Interviewer: The target is prefoldin subunit 6 from an unclassified Amoebophrya: MVASSGNARGGGPVSQPSPEVTALATEFRELQKQLQTNYDSRMKLLTQQEENQTVAKEFAILEQDGVVYKLIGPVLVRQNLEDAKGNVDKRLNYIKEELDRADKVIVELEKDLEGKKVKLTDLMSAGGAAAPATQPAK

The starting binder is an antibody Fv: VH: QVQLVQSGAEVKKPGSSVKVSCKASGYSLRFNRINWVRQAPGQGLEWMGRILPSVGTTDYNGKFKGRVTITADKSTSTAYMELSSLRSEDTAVYYCARESEPDEAFDYWGQGTLVTVSS VL: DIVMTQTPLSLPVTPGEPASISCRSSKSLNIDDEDPDLYWYLQKPGQSPQLLIYQVSNRASGVPDRFSGSGSGTDFTLKISRVEAEDVGVYYCAQSFLIPVTFGGGTKVEIK

Structure prediction before any mutation:
């Protein structure tokens, strides 16, 4: 790619990218924002997964040690603990499914971003304009 | 501005199916889940299921599993909910709602679609 | 399924007075230090539901500060410090901690 200030599309005193390049760059930045949003969601899910896995391990230790509260009969205590353990297991399954979904969305976004990057590069080469600046989204 | 516009009211016979549409504007449909919630006359809210349009994955309330199909058409920015084998107790207003990221709140709701099931 | 129980079912109020709505879940809506997955919605007469509060205590955009949410575990509260005429409608709590998403039975707030 030529880094010169020449812009075949502009022709005037102010160099500007073509409307097609501008629209594509806007789409690219929107997808980057969505990718970041999904990455943040994924990190939240990983944190929740670790927290729930810790609780599940604590419940397994309680069952192994046979902890029973005398004020509440052993059958009642065991049933309540089993319900709590079941809920944590359901939550872990849900989080796992959500992580799988987040990963699929991220893969799709990365693929879409790469496609738009290739398209931008092709348009910039055909028009002789420089590649879009590596300016961060504001 | 985000807006969800649903298809119009329908009158259906028991045993038939209904398909309600939900057209999204003001945001990209792809990356927010669309949830479906119904409300029988004089009753509360009942979640039916949801779809993530980008990848097509769905979750259903087990009460309706087998009768509810949720789909999305990204090219028209429209989500759909189809309820089959209609019964009189399926008479309700059906809402679509957008799920915000990452807090999972239903931050925008459609206007509702009344489906009346009567013989 | 997590059952959400709201009280009261009906809440007639005089304008300018406070209102308080209770929501209890059959199971804890968080594990450890997570923010509980508890939400409040308002359905004004003839309208679709609208989001008021997300994750227990965060007001949605445009929601006046007279609305506040609190609670943890299984017990949650929505408070309106000074009820206004525009606040009439049915208030629903909801949880998204487990599938299916479930709502409370609703609390109808009316002006006397």
């Amino acid at each position: 790619m030529v880094a010169s200030s020449g812009n075949a599309r502009g022709g005037g005193p102010v160099s500007q990218p073509s409307p097609e390049v501008t629209a594509l760059a806007t789409e690219f930045r929107e997808l980057q924002k969505q990718l970041q949003t999904n990455y943040d969601s994924r990190m939240k899910l990983l944190t929740q997964q670790e927290e729930n896995q810790t609780v599940a391990k604590e419940f397994a230790i309680l069952e192994q040690d046979g902890v029973v509260y005398k004020l509440i009969g052993p059958v009642l205590v065991r049933q309540n603990l089993e319900d709590a353990k079941g809920n944590v297991d359901k939550r872990l399954n849900y989080i796992k499914e959500e992580l799988d979904r987040a990963d699929k969305v991220i893969v799709e976004l990365e693929k879409d971003l790469e496609g738009k990057k290739v398209k931008l590069t092709d348009l910039m080469s055909a028009g002789g304009a420089a590649a879009p600046a590596t300016q961060p989204a504001k | 501005q985000v807006q969800l516009v649903q298809s119009g009211a329908e009158v259906k016979k028991p045993g038939s199916s209904v398909k309600v549409s939900c057209k999204a504007s003001g945001y990209s449909l792809r990356f927010n889940r669309i949830n479906w919630v119904r409300q029988a006359p004089g009753q509360g809210l009942e979640w039916m299921g949801r779809i993530l349009p980008s990848v097509g994955t769905t979750d259903y309330n087990g009460k309706f599993k087998g009768r509810v199909t949720i789909t999305a058409d990204k090219s028209t920015s429209t989500a759909y909910m189809e309820l089959s084998s209609l019964r009189s107790e399926d008479t309700a207003v059906y809402y679509c709602a957008r799920e915000s990221e990452p807090d999972e709140a239903f931050d925008y709701w459609g206007q509702g679609t009344l489906v009346t099931v009567s013989s | 399924d997590i059952v959400m129980t709201q009280t009261p079912l009906s809440l007639p109020v005089t304008p300018g007075e406070p209102a308080s709505i209770s929501c209890r879940s059959s199971k804890s809506l968080n594990i450890d230090d997570e923010d509980p997955d508890l939400y409040w919605y308002l359905q004004k007469p003839g309208q679709s539901p609208q989001l008021l509060i997300y994750q227990v205590s965060n007001r949605a955009s445009g929601v006046p500060d007279r609305f506040s949410g609190s609670g943890s575990g299984t017990d949650f509260t929505l408070k309106i410090s000074r009820v206004e005429a525009e606040d009439v409608g049915v208030y629903y709590c909801a949880q998204s901690f487990l599938i299916p998403v479930t709502f409370g039975g609703g609390t109808k707030v009316e002006i006397k």

Where do they meet?

Designer: Along the target's helices. The heavy chain covers hydrophobic V105 and L109 and charged E98 and R101, while the light chain lies against N52, V55, K90, R91 and Y94. Binder residues carry H: or L:, target residues have no prefix, and numbering is sequential along each chain. All structures and outcomes here are computed predictions, not measurements.

Interviewer: H:F31, in CDR-H1, rests against Q34, V105 and L109. If I drop H:F31Q from the panel, am I missing a better binder?

Designer: No, drop it; predicted binding declines sharply. The design has no reliable pose, so its contacts are unknown. Presumably a flexible, polar glutamine cannot replace a ring on this largely hydrophobic patch.

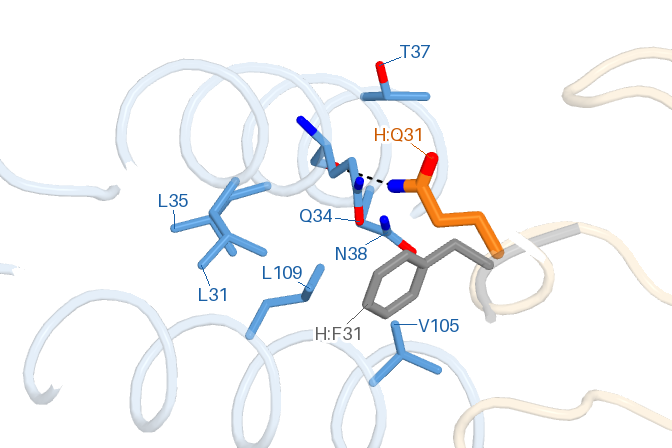
H:F31Q near Q34, V105 and L109, with the old side chain gray, the new one orange and target residues blue. In every panel, a dashed line is a polar contact in that particular model; the discussion ignores those that don't recur across predictions.

Interviewer: L:I31 in CDR-L1 touches N52 and V55, and L:I99 in CDR-L3 touches Y94. Is a design with L:I31L and L:I99W going to bind worse?

Designer: Yes, far worse in the prediction, with no dependable placement. Leucine branches differently and tryptophan is much larger, so either could spoil a close fit.

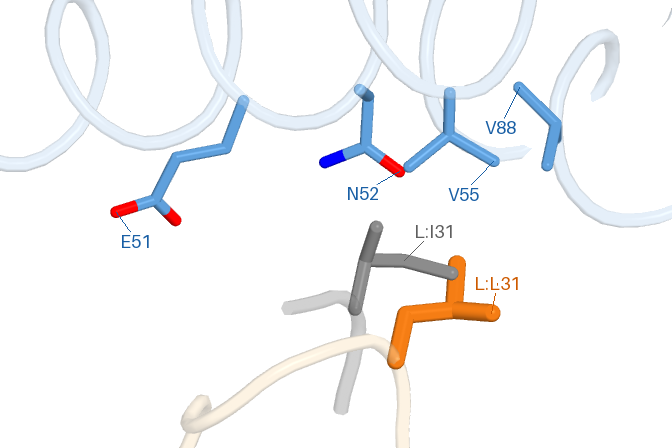
L:I31L beside E51, N52, V55 and V88.

Interviewer: Suppose the incumbent, our best design so far, acquires H:P102S and L:I31T. The CDR-H3 proline grazes S41 and K44, and the isoleucine meets N52 and V55. Which way does binding move?

Designer: Steeply downward, by prediction, and no clear pose emerges. Serine may loosen the loop, or threonine may offer too little nonpolar surface.

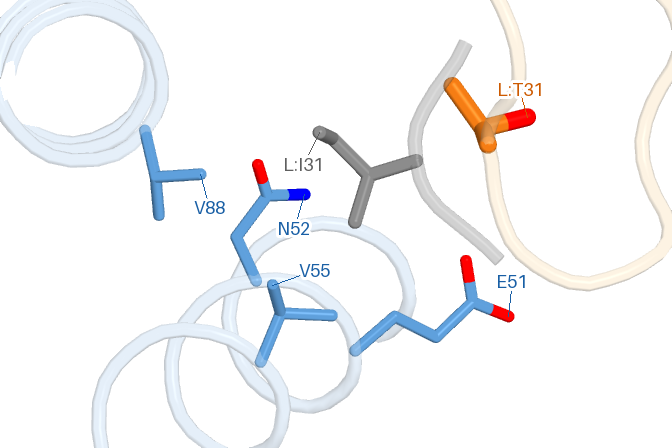
L:I31T laid onto the incumbent's pose, near N52 and V55.

Interviewer: H:S54 in CDR-H2 brushes V105 and E108, while H:E104 in CDR-H3 sits near the similarly charged E98. Would H:S54Q with H:E104V help or hurt?

Designer: Hurt, and the predicted loss is large. The pose is uncertain, so contacts cannot explain it. Removing a repulsion sounds useful, but any benefit seems outweighed in this pair.

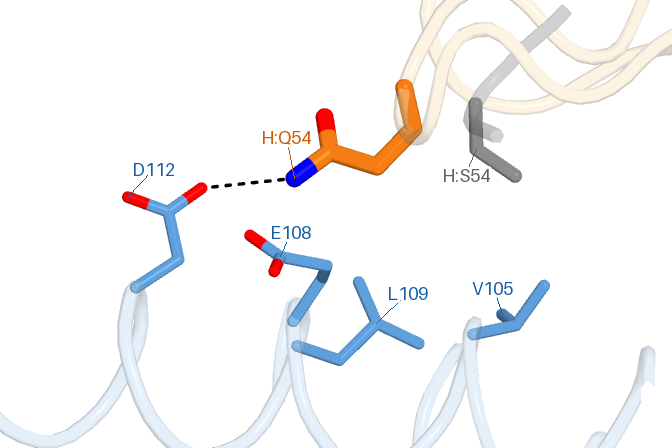
H:S54Q with V105, E108, L109 and D112.

Interviewer: I'm tempted to skip H:L52F with L:I31N. The CDR-H2 leucine leans on V105, and the isoleucine on N52 and V55. Would I miss a better binder?

Designer: No; computed binding falls a long way, without a trustworthy pose. Phenylalanine may crowd V105, or asparagine may be too polar. Each replacement of L:I31 accompanies another edit, so its own effect stays unresolved.

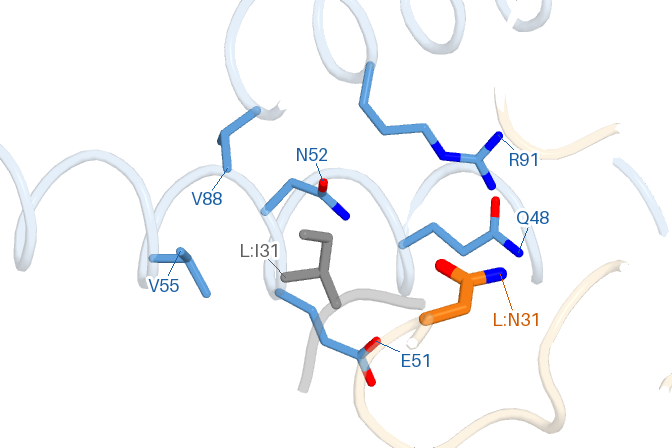
L:I31N laid onto the incumbent's pose, near N52, V55 and R91.

Interviewer: H:V55, also in CDR-H2, lies against K104. Is the H:V55I design going to bind worse?

Designer: No, it is predicted to bind better, and it becomes the incumbent. Isoleucine keeps K104 and reaches R101 and V105, while H:F31 gains contact with the target's L31. The extra carbon probably fills space between V105 and the nonpolar stems of the charged residues.

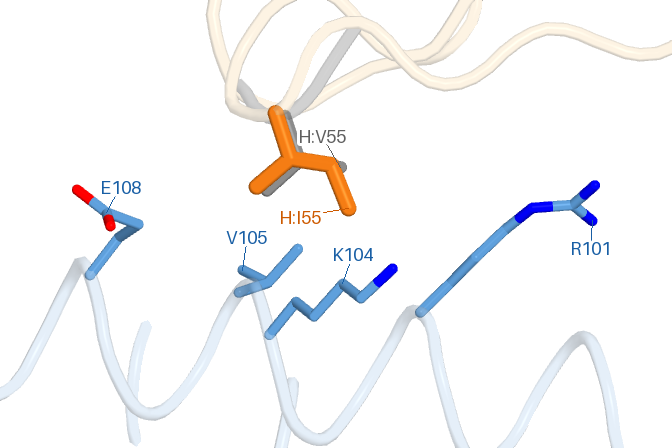
H:V55I among R101, K104, V105 and E108.

Interviewer: H:R33 in CDR-H1 and H:R50 in CDR-H2 both form salt bridges with E98 but lie near positive R101. H:R50 also hydrogen-bonds to Y94. Where does binding go with H:R33N and H:R50I?

Designer: Far downward in the prediction, with no settled pose. Neither replacement can pair its charge with E98, and that likely costs more than relief from R101 returns.

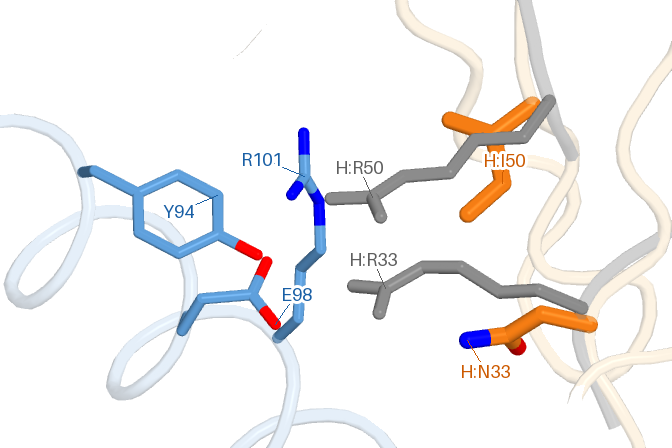
H:R33N and H:R50I laid onto the incumbent's pose, beside Y94, E98 and R101.

Interviewer: L:E34 in CDR-L1 touches Q48, hydrogen-bonds to N52 and sits near negative E51. Would L:E34N help or hurt alongside L:I99W, at the Y94 contact?

Designer: It is expected to hurt badly, and the binder cannot be placed reliably. Tryptophan now appears in two poor designs, which casts suspicion on its bulk, though the shorter asparagine might also lose N52.

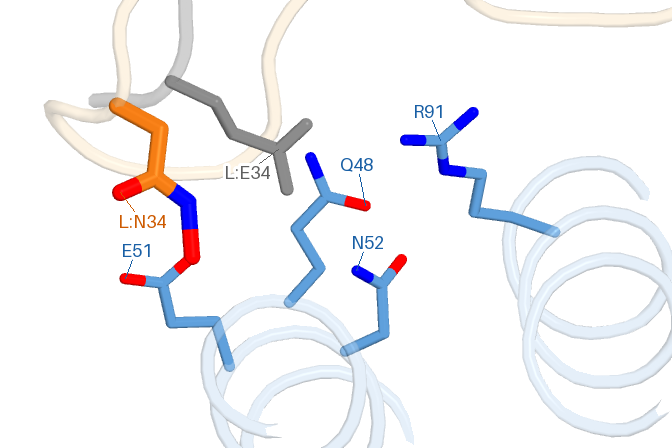
L:E34N with Q48, E51, N52 and R91.

Interviewer: Neither H:G56 in CDR-H2 nor H:E99 in CDR-H3 touches the target consistently. Would dropping H:G56D with H:E99Q mean missing a better binder?

Designer: Yes, keep it; modelled binding improves, and both edits join the incumbent. Neither new residue makes a lasting contact, although H:P102 now settles against S41. An indirect effect on loop shape is possible, but neither edit can be credited alone.

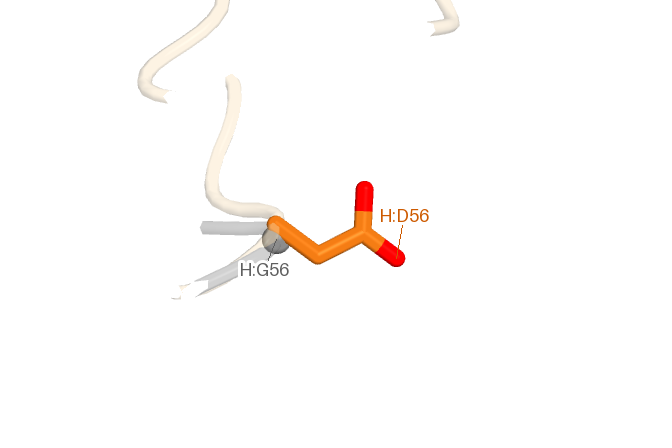
H:G56D, with no target residue close enough to draw.

Interviewer: H:F31 now touches L31, Q34, V105 and L109. H:P102 meets S41, and its backbone hydrogen-bonds to K44. Will H:F31M with H:P102L bind worse?

Designer: Yes, much worse as computed, and no convincing pose remains. Losing the flat aromatic ring, the proline's rigidity or both could be responsible.

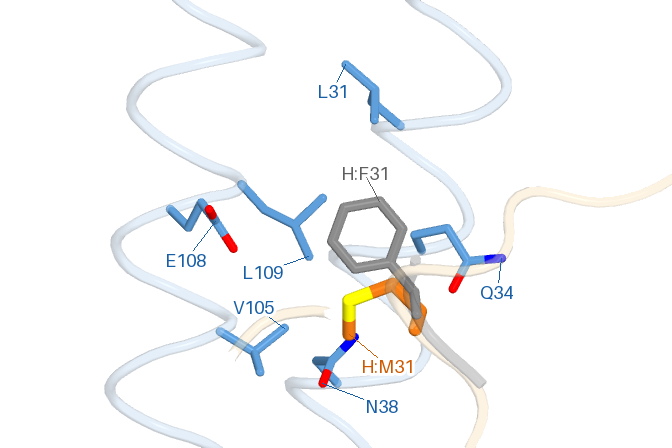
H:F31M laid onto the incumbent's pose, near L31, Q34, V105 and L109.

Interviewer: L:D32 in CDR-L1 only skims E51 and V55. If the incumbent acquires L:D32V, which direction does binding take?

Designer: Downward, according to the prediction. Valine rests against E51, and L:E34 no longer sits near that like charge, but L:I31 loses its packing against N52, as does H:P102 against S41. The new contact may come at the expense of fit elsewhere.

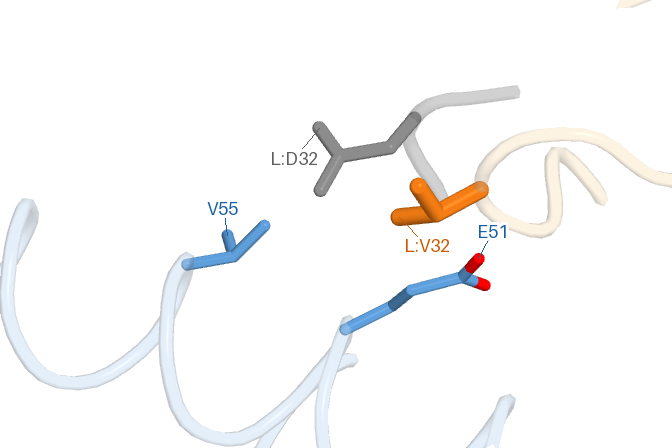
L:D32V beside E51 and V55.

Interviewer: Back to H:F31, against L31, Q34, V105 and L109. Would H:F31Y help or hurt?

Designer: Help, the prediction says, and this becomes the incumbent. Tyrosine keeps L31, Q34 and L109, trades V105 for E108, and hydrogen-bonds to D112 and the backbone of E108. H:R30 loses its salt bridge to D112. The hydroxyl apparently finds polar partners at the patch's edge while the ring keeps packing.

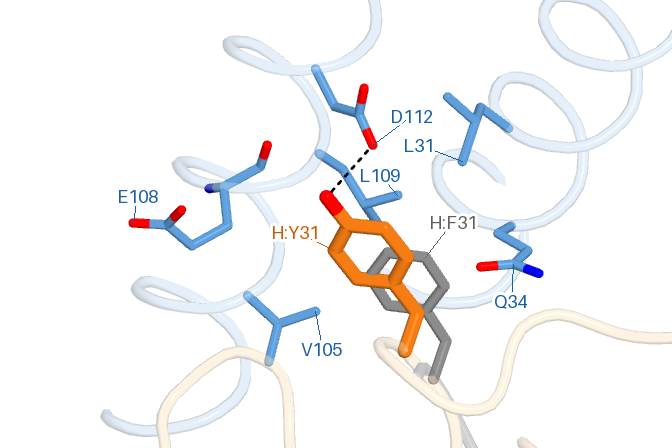
H:F31Y among L31, Q34, E108, L109 and D112.

Interviewer: H:R33 pairs with E98 near R101, and L:L98 in CDR-L3 lies along K90 and R91. Would leaving out H:R33L with L:L98I cost me a better binder?

Designer: No, leave it out; predicted binding drops heavily. H:L33 has no stable contact, and L:I98 keeps K90 but loses R91, although H:L52 gains R101. The missing salt bridge and the reduced light-chain packing are both plausible causes.

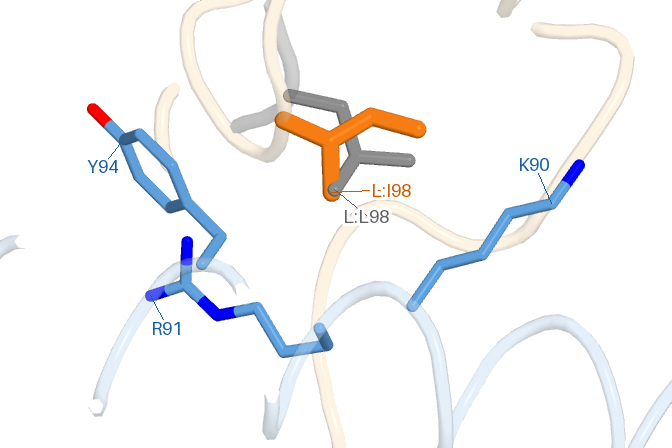
L:L98I with K90, R91 and Y94.

Interviewer: H:Y31 touches L31, Q34, E108 and L109, with hydrogen bonds to E108 and D112. Is H:Y31I going to bind worse?

Designer: Yes, far worse as modelled. Isoleucine holds only Q34 and L109 and loses those hydrogen bonds, though H:R30 regains D112. Together with the glutamine and methionine designs, this suggests that the position needs an aromatic ring's reach and shape, beyond simple hydrophobicity.

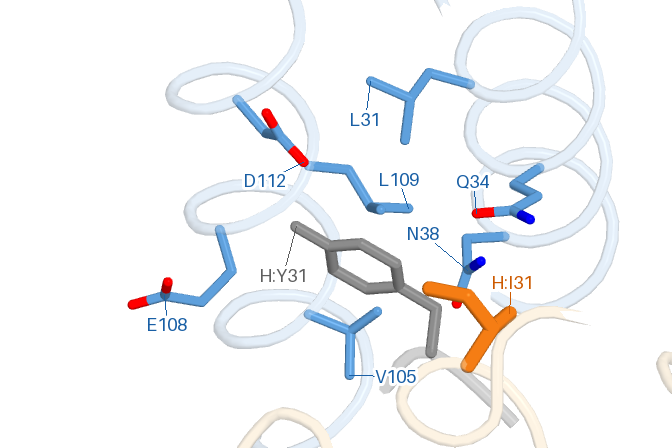
H:Y31I among L31, Q34, E108, L109 and D112.

Interviewer: H:E101 in CDR-H3 lightly touches T37 and S41, and L:I99 rests on Y94. With H:E101A and L:I99T, which way would binding move?

Designer: Upward, by prediction, so both are kept. Alanine still grazes T37 and S41, and threonine still meets Y94. Nearby, H:D103 gains a hydrogen bond to S41 and packing against K44, and H:P102 moves its contact from S41 to E98. The like-charge encounters of H:E104 with E98 and H:R33 with R101 disappear. CDR-H3 may be seating better, but the two edits' shares cannot be separated.

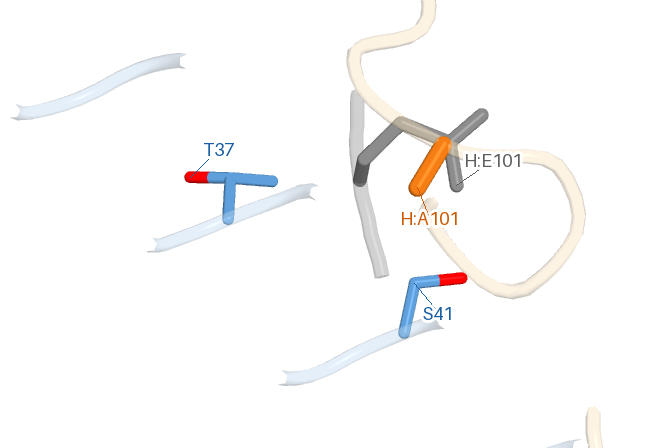
H:E101A beside T37 and S41.

Interviewer: Which design is best overall?

Designer: That one, which is predicted to bind far better than the start and has a confidently modelled interface. It carries H:F31Y, H:V55I, H:G56D, H:E99Q, H:E101A and L:I99T: VH: QVQLVQSGAEVKKPGSSVKVSCKASGYSLRYNRINWVRQAPGQGLEWMGRILPSIDTTDYNGKFKGRVTITADKSTSTAYMELSSLRSEDTAVYYCARQSAPDEAFDYWGQGTLVTVSS VL: DIVMTQTPLSLPVTPGEPASISCRSSKSLNIDDEDPDLYWYLQKPGQSPQLLIYQVSNRASGVPDRFSGSGSGTDFTLKISRVEAEDVGVYYCAQSFLTPVTFGGGTKVEIK

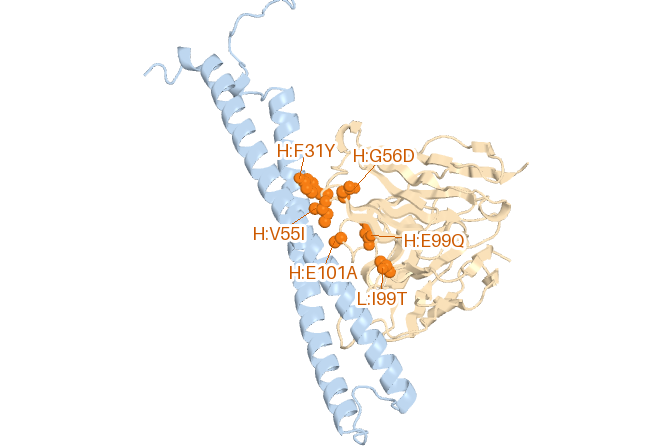
The final complex, with the target pale blue, the binder pale orange and side chains that differ from the start as orange spheres.

Interviewer: So what does this target want from a binder?

Designer: The predictions most clearly favor an aromatic residue at H:31, preferably tyrosine reaching E108 and D112, and isoleucine at H:55 against R101, K104 and V105. Single edits support both.

Less directly, they favor keeping H:R33 and H:R50 on E98, H:L52 on V105, and H:P102 beside H:D103, which engages S41 and K44. In the light chain, the modelled interface uses L:I31 at N52, acidic L:D37 at K44 and R91, and hydrophobic L:F97 and L:L98 along the stretch from K90 to Y94. A modest side chain, isoleucine or threonine, appears to suit L:99. Neutral residues at H:99 and H:101 and aspartate at H:56 are favored only as parts of pairs.

The predictions argue against losing the ring at H:31 or putting valine at L:32. On the weaker evidence of paired edits, they also discourage removing the arginines facing E98, replacing L:I31 or H:P102, and placing tryptophan at L:99.